User: The target is a DUF1934 domain-containing protein from Candidatus Coproplasma: MKVKINIHTAADCGEQNFRTYGELEFSEFGFSVSYRLDGDDCILEFNAVRAVQRRSGRLTFIMEFAEGEETECVLSEGGSNFVFPVFTETLGASISEEGCTLSLDYLQGEERERTALVFIAERWRERDERRVPRRREN

The starting design is an 87-residue minibinder: MNVKEKFLELADELKKLVAKYLKEEEGLEPEDYKMSATIYIKWSRELKKIMYRLEIEVKLKDGKDGDKIIFTLIYDQDGNIYSFTIN

The predicted pose of the binder on its target:
């Protein structure tokens, strides 16, 4: 399923918003969304229990999330590997007829920087975009 | 069957019950409104089970109220129903 993706992050260093397009796939137990970010290939896999974010390209990492647990981020850059802790305070998922969402609150690294992340994937309907006249009528 | 297919089956079943309620209690026919369904899914560490909150949102097409009616079903992975509410 083709999707429009919005990624919102809020951390001590600031707030960021990313928009892209990708593919949403469903399995028996979860969701997989593939997309591109700054030329890198990204995959986000999640369910009600766990989430795993993978990025491959200029910056390569695997970041795992599980509510109430300490997990790891494995980051690779220039042939060097870095491993730092991730503690997930909350993880929430939703499914609608139009797509899915993942919501995360977590602490990252030795500094335990708090991050709030909201990942929204919505069905992308090219014909429906041409039909958004309702906003003009209201 | 994947998670979306399971969601749609349950949502379709609940929508039928909601449509019956709207007709019998409010005199509303399907052409008078739009329904949408969302399921919120969360792991409960305390109960060691997955908890579901299925919401059916009903919006009137004429818009005279501007408000929406939300039917909420809370249940677990074993099929135990905890609540069913209307707001």
């Amino acid at each position: 399923m083709k999707v429009k993706i919005n990624i919102h992050t809020a951390a001590d260093c600031g707030e960021q918003n990313f928009r892209t397009y990708g593919e949403l796939e469903f399995s028996e137990f979860g969701f997989s969304v593939s997309y591109r970010l700054d030329g890198d290939d990204c995959i986000l896999e999640f369910n009600a229990v766990r989430a795993v974010q993978r990025r491959s390209g200029r910056l390569t990492f695997i970041m795992e999330f599980a509510e109430g647990e300490e997990t790891e981020c494995v980051l690779s850059e220039g042939g060097s590997n870095f491993v730092f802790p991730v503690f997930t305070e909350t993880l929430g998922a939703s499914i609608s007829e139009e797509g899915c969402t993942l919501s995360l609150d977590y602490l990252q690294g030795e500094e335990r920087e708090r991050t709030a992340l909201v990942f929204i994937a919505e069905r992308w309907r090219e014909r429906d975009e041409r039909r958004v006249p309702r906003r003009r009528e209201n | 069957m994947n998670v979306k297919e399971k969601f749609l089956e349950l949502a379709d079943e609940l929508k039928k019950l909601v449509a019956k309620y709207l007709k019998e209690e409010e005199g509303l026919e399907p052409e008078d409104y739009k329904m949408s369904a969302t399921i919120y899914i969360k792991w409960s560490r305390e109960l060691k089970k997955i908890m579901y909150r299925l919401e059916i949102e009903v919006k009137l097409k004429d818009g005279k109220d501007g408000d929406k009616i939300i039917f909420t079903l809370i249940y677990d992975q074993d099929g135990n129903i905890y609540s069913f509410t209307i707001n």

How does it sit on the target?

Advisor: Its first strand pairs with a target strand, with backbone hydrogen bonds from binder I39 and I41 to target I95 and A93. From its first helix, V3 and F7 both reach target I95, while V3 and K4 meet target F26. Salt bridges join binder K15 to target E97, and binder K42 and R45 to target E67. All structures and outcomes here are predictions from a structural model, unverified by experiment. Each mutant is compared with the reference, the best design so far.

User: Could I41K/W43L boost predicted binding?

Advisor: No, it likely reduces binding sharply. Binder I41 lies against target A48 and I95, and binder W43 against target V49, but the mutant cannot be placed reliably. A charge in a nonpolar patch and the loss of a large ring could each be costly; their effects are not separated.

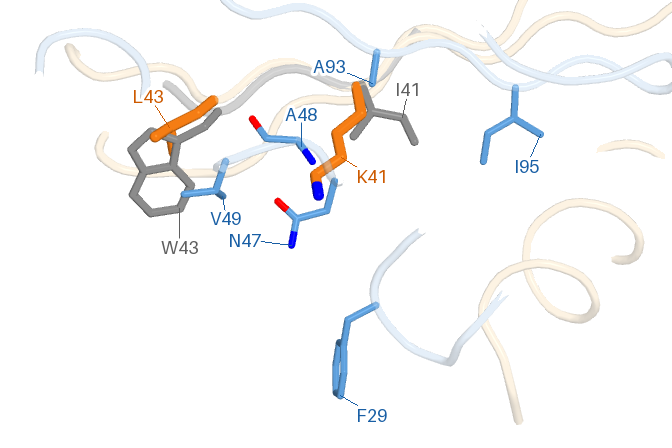
I41K/W43L is laid onto the earlier pose, with old side chains gray, new ones orange and target residues, including A48, V49 and I95, blue. These views use one predicted model apiece and draw its polar contacts as dashes; only those that persist from model to model count as bonds in the text.

User: Does Y40T enhance binding in the model?

Advisor: No, predicted binding falls greatly. Binder Y40 rests on target S94, and with threonine no dependable pose emerges. Threonine suits strands, so the missing ring is the likelier cause.

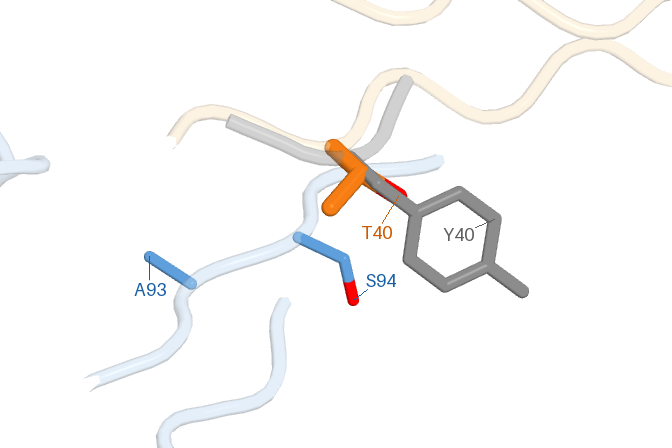
Y40T is shown beside target A93 and S94.

User: Does Y40P help or hurt?

Advisor: It is predicted to hurt. The ring that covers target S94 is again gone, and the binder's placement is uncertain. Proline may also distort the pairing strand, though the contacts do not explain why threonine fares worse.

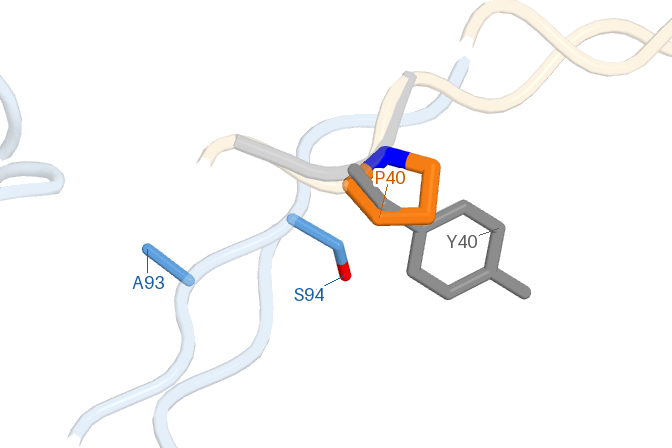
Y40P is shown beside target A93 and S94.

User: Might N2Q be expected to bind more poorly?

Advisor: Yes, much poorer binding is expected. Binder N2, just before the first helix, touches target F26 and S27, while the mutant has no convincing docked position. Asparagine often caps the start of a helix, a job the longer glutamine may do badly here.

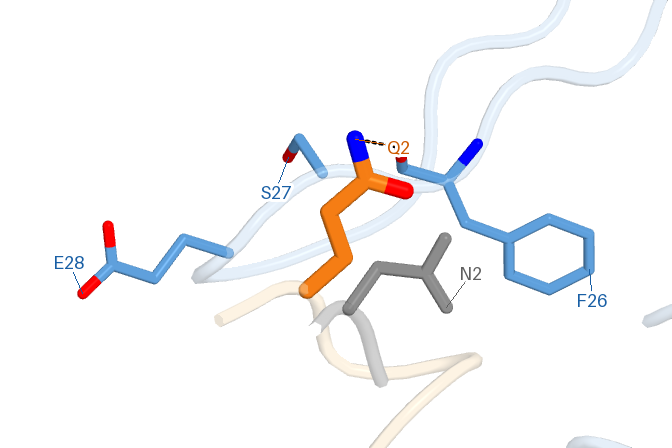
N2Q appears with target F26, S27 and E28.

User: Would V3T/R45Y strengthen the modelled grip?

Advisor: No, it likely weakens it severely. Binder V3 nestles among target F26, F29, G30, F31 and I95, and the binder's loop residue R45 pairs with target E67. The mutant's pose is unresolved. A hydroxyl in that nonpolar pocket, the loss of the positive charge, or both could be responsible.

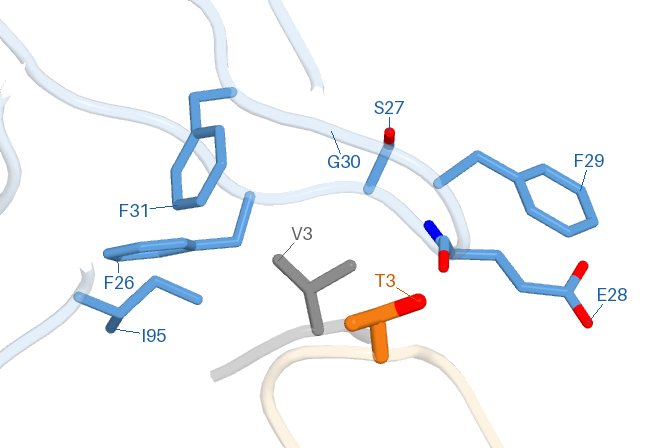
V3T is laid onto the earlier pose among target residues including F26, F31 and I95.

User: Could K4R boost predicted affinity?

Advisor: Yes, it likely boosts binding, and this mutant becomes the reference. Arginine keeps lysine's contact with target F26, adds target M1 and hydrogen bonds to the backbone of target E97. Its longer reach and extra donors seem to outweigh sitting near the like charge of target R123.

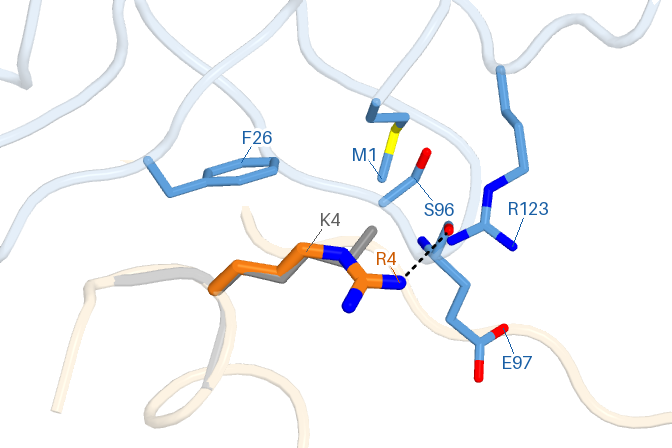
K4R is shown with target M1, F26, S96, E97 and R123.

User: Does E9K enhance computed binding?

Advisor: No, binding is likely unaltered, so E9 stays. Neither side chain at this position in the binder's first helix keeps in touch with the target. Binder I50 picks up a contact with target V49, to no evident benefit.

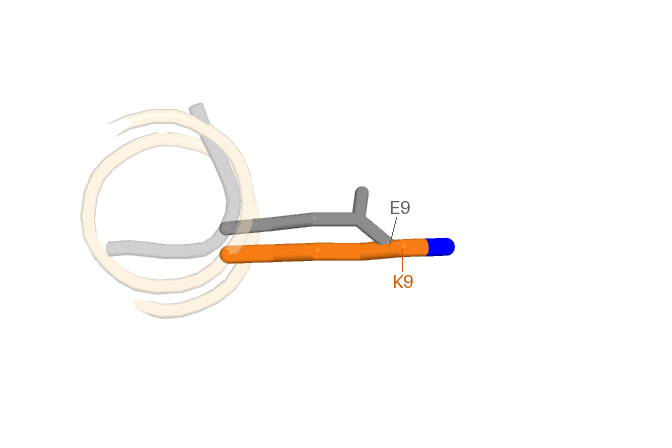
E9K is shown with no target residue close enough to draw.

User: Does I41L help or hurt?

Advisor: It helps in the prediction and joins K4R in the reference. Leucine retains the backbone bond to target A93 and the packing against target A48 and I95, and now also lies against target A93 and S94. Elsewhere, binder R45 meets target G68, and binder I50 meets target A48 and V49. Branching farther from the backbone may let leucine settle more snugly.

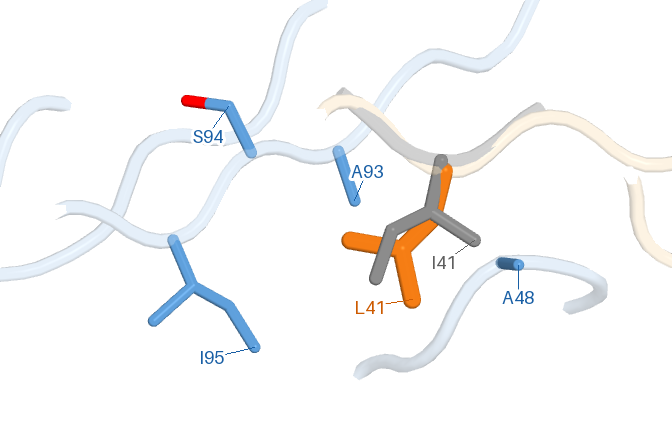
I41L appears with target A48, A93, S94 and I95.

User: Might I39V be expected to bind more poorly?

Advisor: No, it should bind better, and it is carried forward. Valine keeps both the backbone bond and the packing with target I95, while binder V3 loses touch with target F29. A smaller strand-friendly residue may fit more easily, but the contacts show no clear reason for the gain.

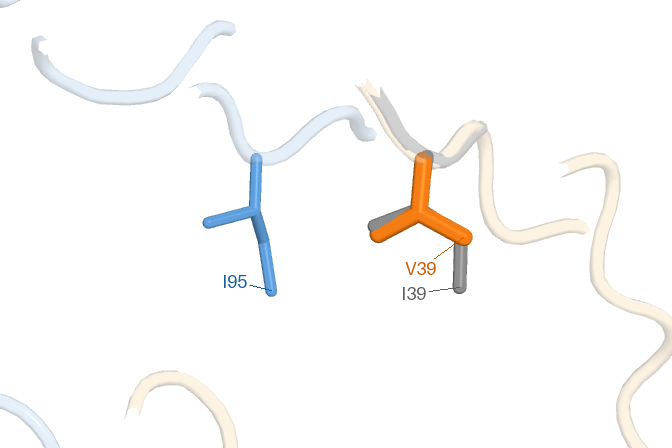
I39V is shown beside target I95.

User: Would K42R strengthen the predicted grip?

Advisor: No, binding likely stays roughly where it is, and K42 remains. From the binder's first strand, either residue forms a salt bridge with target E67 and a hydrogen bond to the backbone of target L91. Lysine apparently supplies all that is needed.

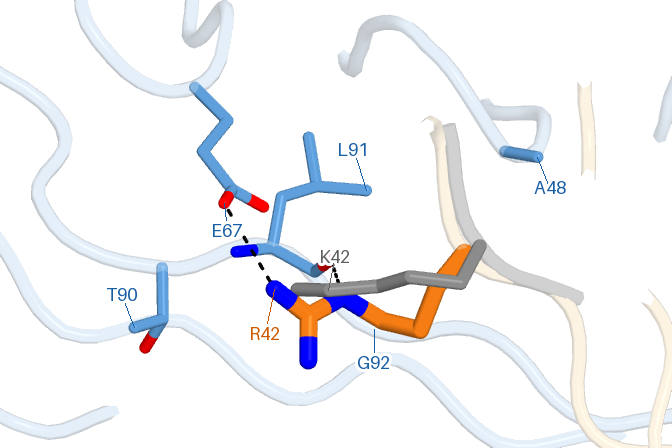
K42R appears with target residues including E67 and L91.

User: Could L10N/L60P boost modelled binding?

Advisor: Yes, it likely does, and both mutations enter the reference. Binder position 10 is in the first helix and position 60 in the second strand, and neither has a lasting target contact before or after. The contacts leave the gain unexplained, and neither mutation can be credited alone.

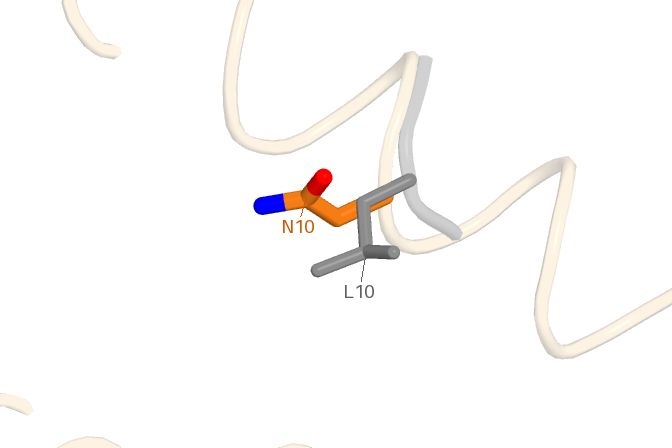
L10N is shown with no target residue near enough to draw.

User: Does V39Y enhance predicted binding?

Advisor: No, it is expected to reduce binding greatly. Tyrosine preserves the backbone bond and packing with target I95, but neighboring binder T38 comes away from target S96. The bulky ring may disturb the strand pairing, which would fit valine also outperforming isoleucine.

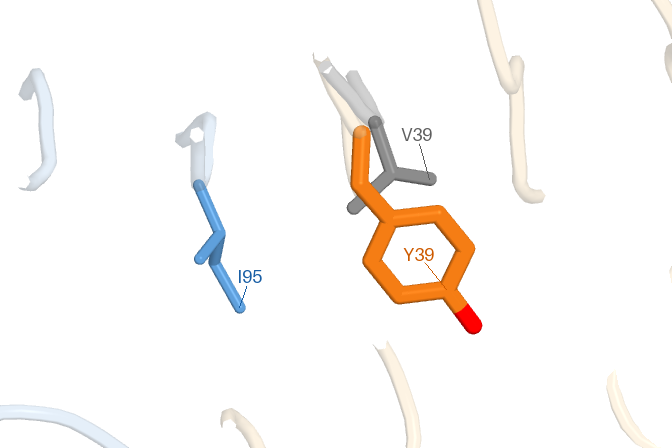
V39Y is shown beside target I95.

User: Does F7W help or hurt?

Advisor: It hurts badly in the model. On the binder's helix, F7 spans target I95, S96 and E97, whereas tryptophan misses E97. Binder V3 loses target I95, and binder R4 gains that contact but gives up the hydrogen bonds it makes in the reference to the backbone of target S96 and E97. The larger ring plausibly nudges the helix out of place.

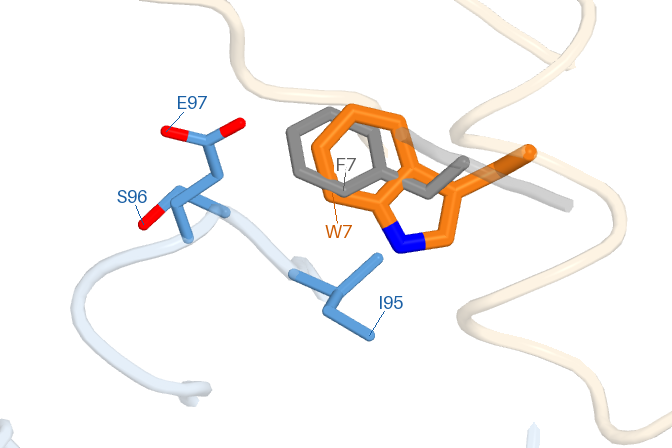
F7W appears with target I95, S96 and E97.

User: Might V3A be expected to bind more poorly?

Advisor: Yes, poorer binding is expected. Alanine keeps the backbone bond to target S27 but loses valine's packing against target F26, F29, G30, F31 and I95. A lone methyl group seems too small to fill this pocket.

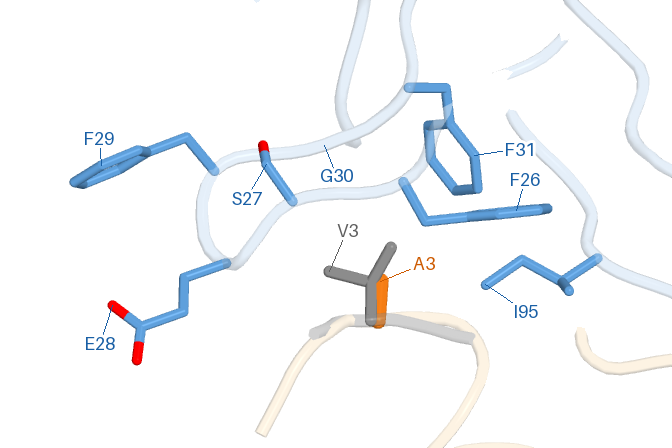
V3A is shown among target residues including F26, S27, F31 and I95.

User: Would L41S/R45E strengthen the computed grip?

Advisor: No, a far weaker grip is predicted. Binder L41 lies against target A48, S94 and I95, and binder R45 pairs with target E67, but the mutant finds no trustworthy pose. Serine removes nonpolar bulk and glutamate could repel target E67, so either or both may be at fault.

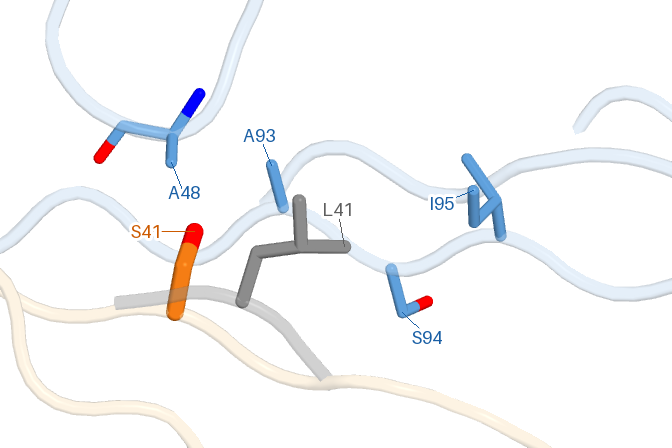
L41S appears with target A48, A93, S94 and I95.

User: Could going back with L41I boost predicted binding?

Advisor: No, binding likely stays level, and L41 is kept. Isoleucine loses target S94 but holds the packing with target A48 and I95 and the backbone bond to target A93. Leucine's earlier advantage does not show here, so it may depend on the rest of the binder.

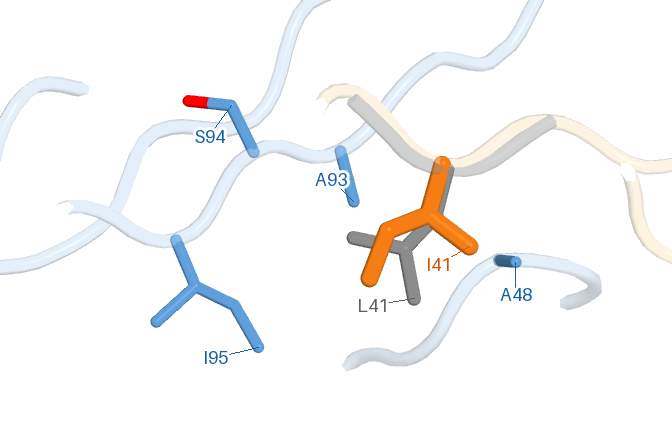
L41I appears with target A48, A93, S94 and I95.

User: Does R4Y enhance modelled binding?

Advisor: No, predicted binding is about the same, so R4 stays. Tyrosine keeps target M1, F26 and the bond to the E97 backbone, but drops the bond to target S96. It adds packing with target I95 and E97, and replaces the like-charge encounter at target R123 with a hydrogen bond. These changes may cancel.

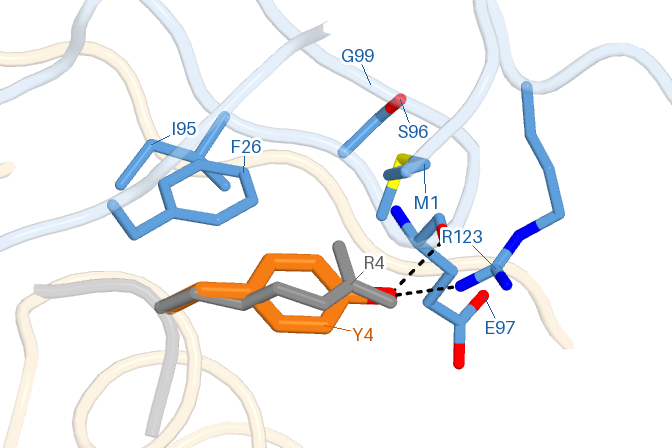
R4Y is shown with target residues including M1, F26, E97 and R123.

User: Does Y40A/L41V help or hurt?

Advisor: It likely hurts. Alanine only grazes target A93 and S94, where tyrosine rests on S94. Valine keeps target A48 and the backbone bond to A93, but falls short of target S94 and I95. Binder I50 also loses target A48, although binder A37 gains packing with target E97. Thinner packing along the strand is a plausible cause, with each mutation's share unknown.

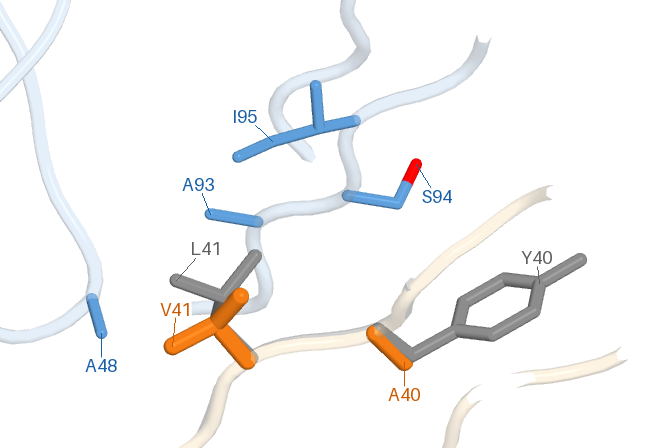
Y40A/L41V appears with target A48, A93, S94 and I95.

User: Which design comes out best overall?

Advisor: The one carrying K4R/L10N/I39V/I41L/L60P: MNVREKFLENADELKKLVAKYLKEEEGLEPEDYKMSATVYLKWSRELKKIMYRLEIEVKPKDGKDGDKIIFTLIYDQDGNIYSFTIN

It is predicted to bind far better than the starting design, and its interface is modelled with confidence.

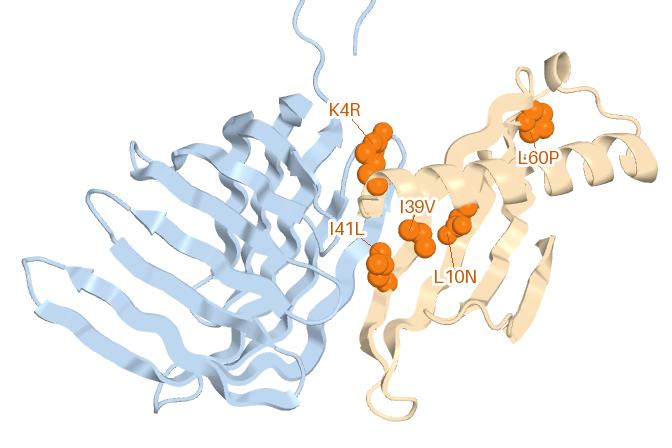
The final complex shows the target in pale blue, the binder in pale orange and the side chains that differ from the start as orange spheres.

User: What does this target want from a binder?

Advisor: The predictions favor a strand paired with the backbone of target A93 and I95. Along that binder strand, they prefer compact valine at 39, tyrosine at 40 over target S94, and leucine or isoleucine at 41 against target A48 and I95. Lysine or arginine at binder 42 serves target E67. The best design also keeps W43 on target V49 and R45 by target E67, though neither is tested alone.

Around the binder's first helix, they favor asparagine at 2, valine at 3 in the pocket by target F26 and F31, arginine or tyrosine at 4 reaching the backbone of target E97, and phenylalanine at 7.

They argue against extra bulk at binder 7 or 39, glutamine at 2, a smaller residue at 3, and threonine or proline at 40. Polar residues at 3 or 41 and loss of the positive charge at 45 also look risky, although that evidence comes only from paired mutations.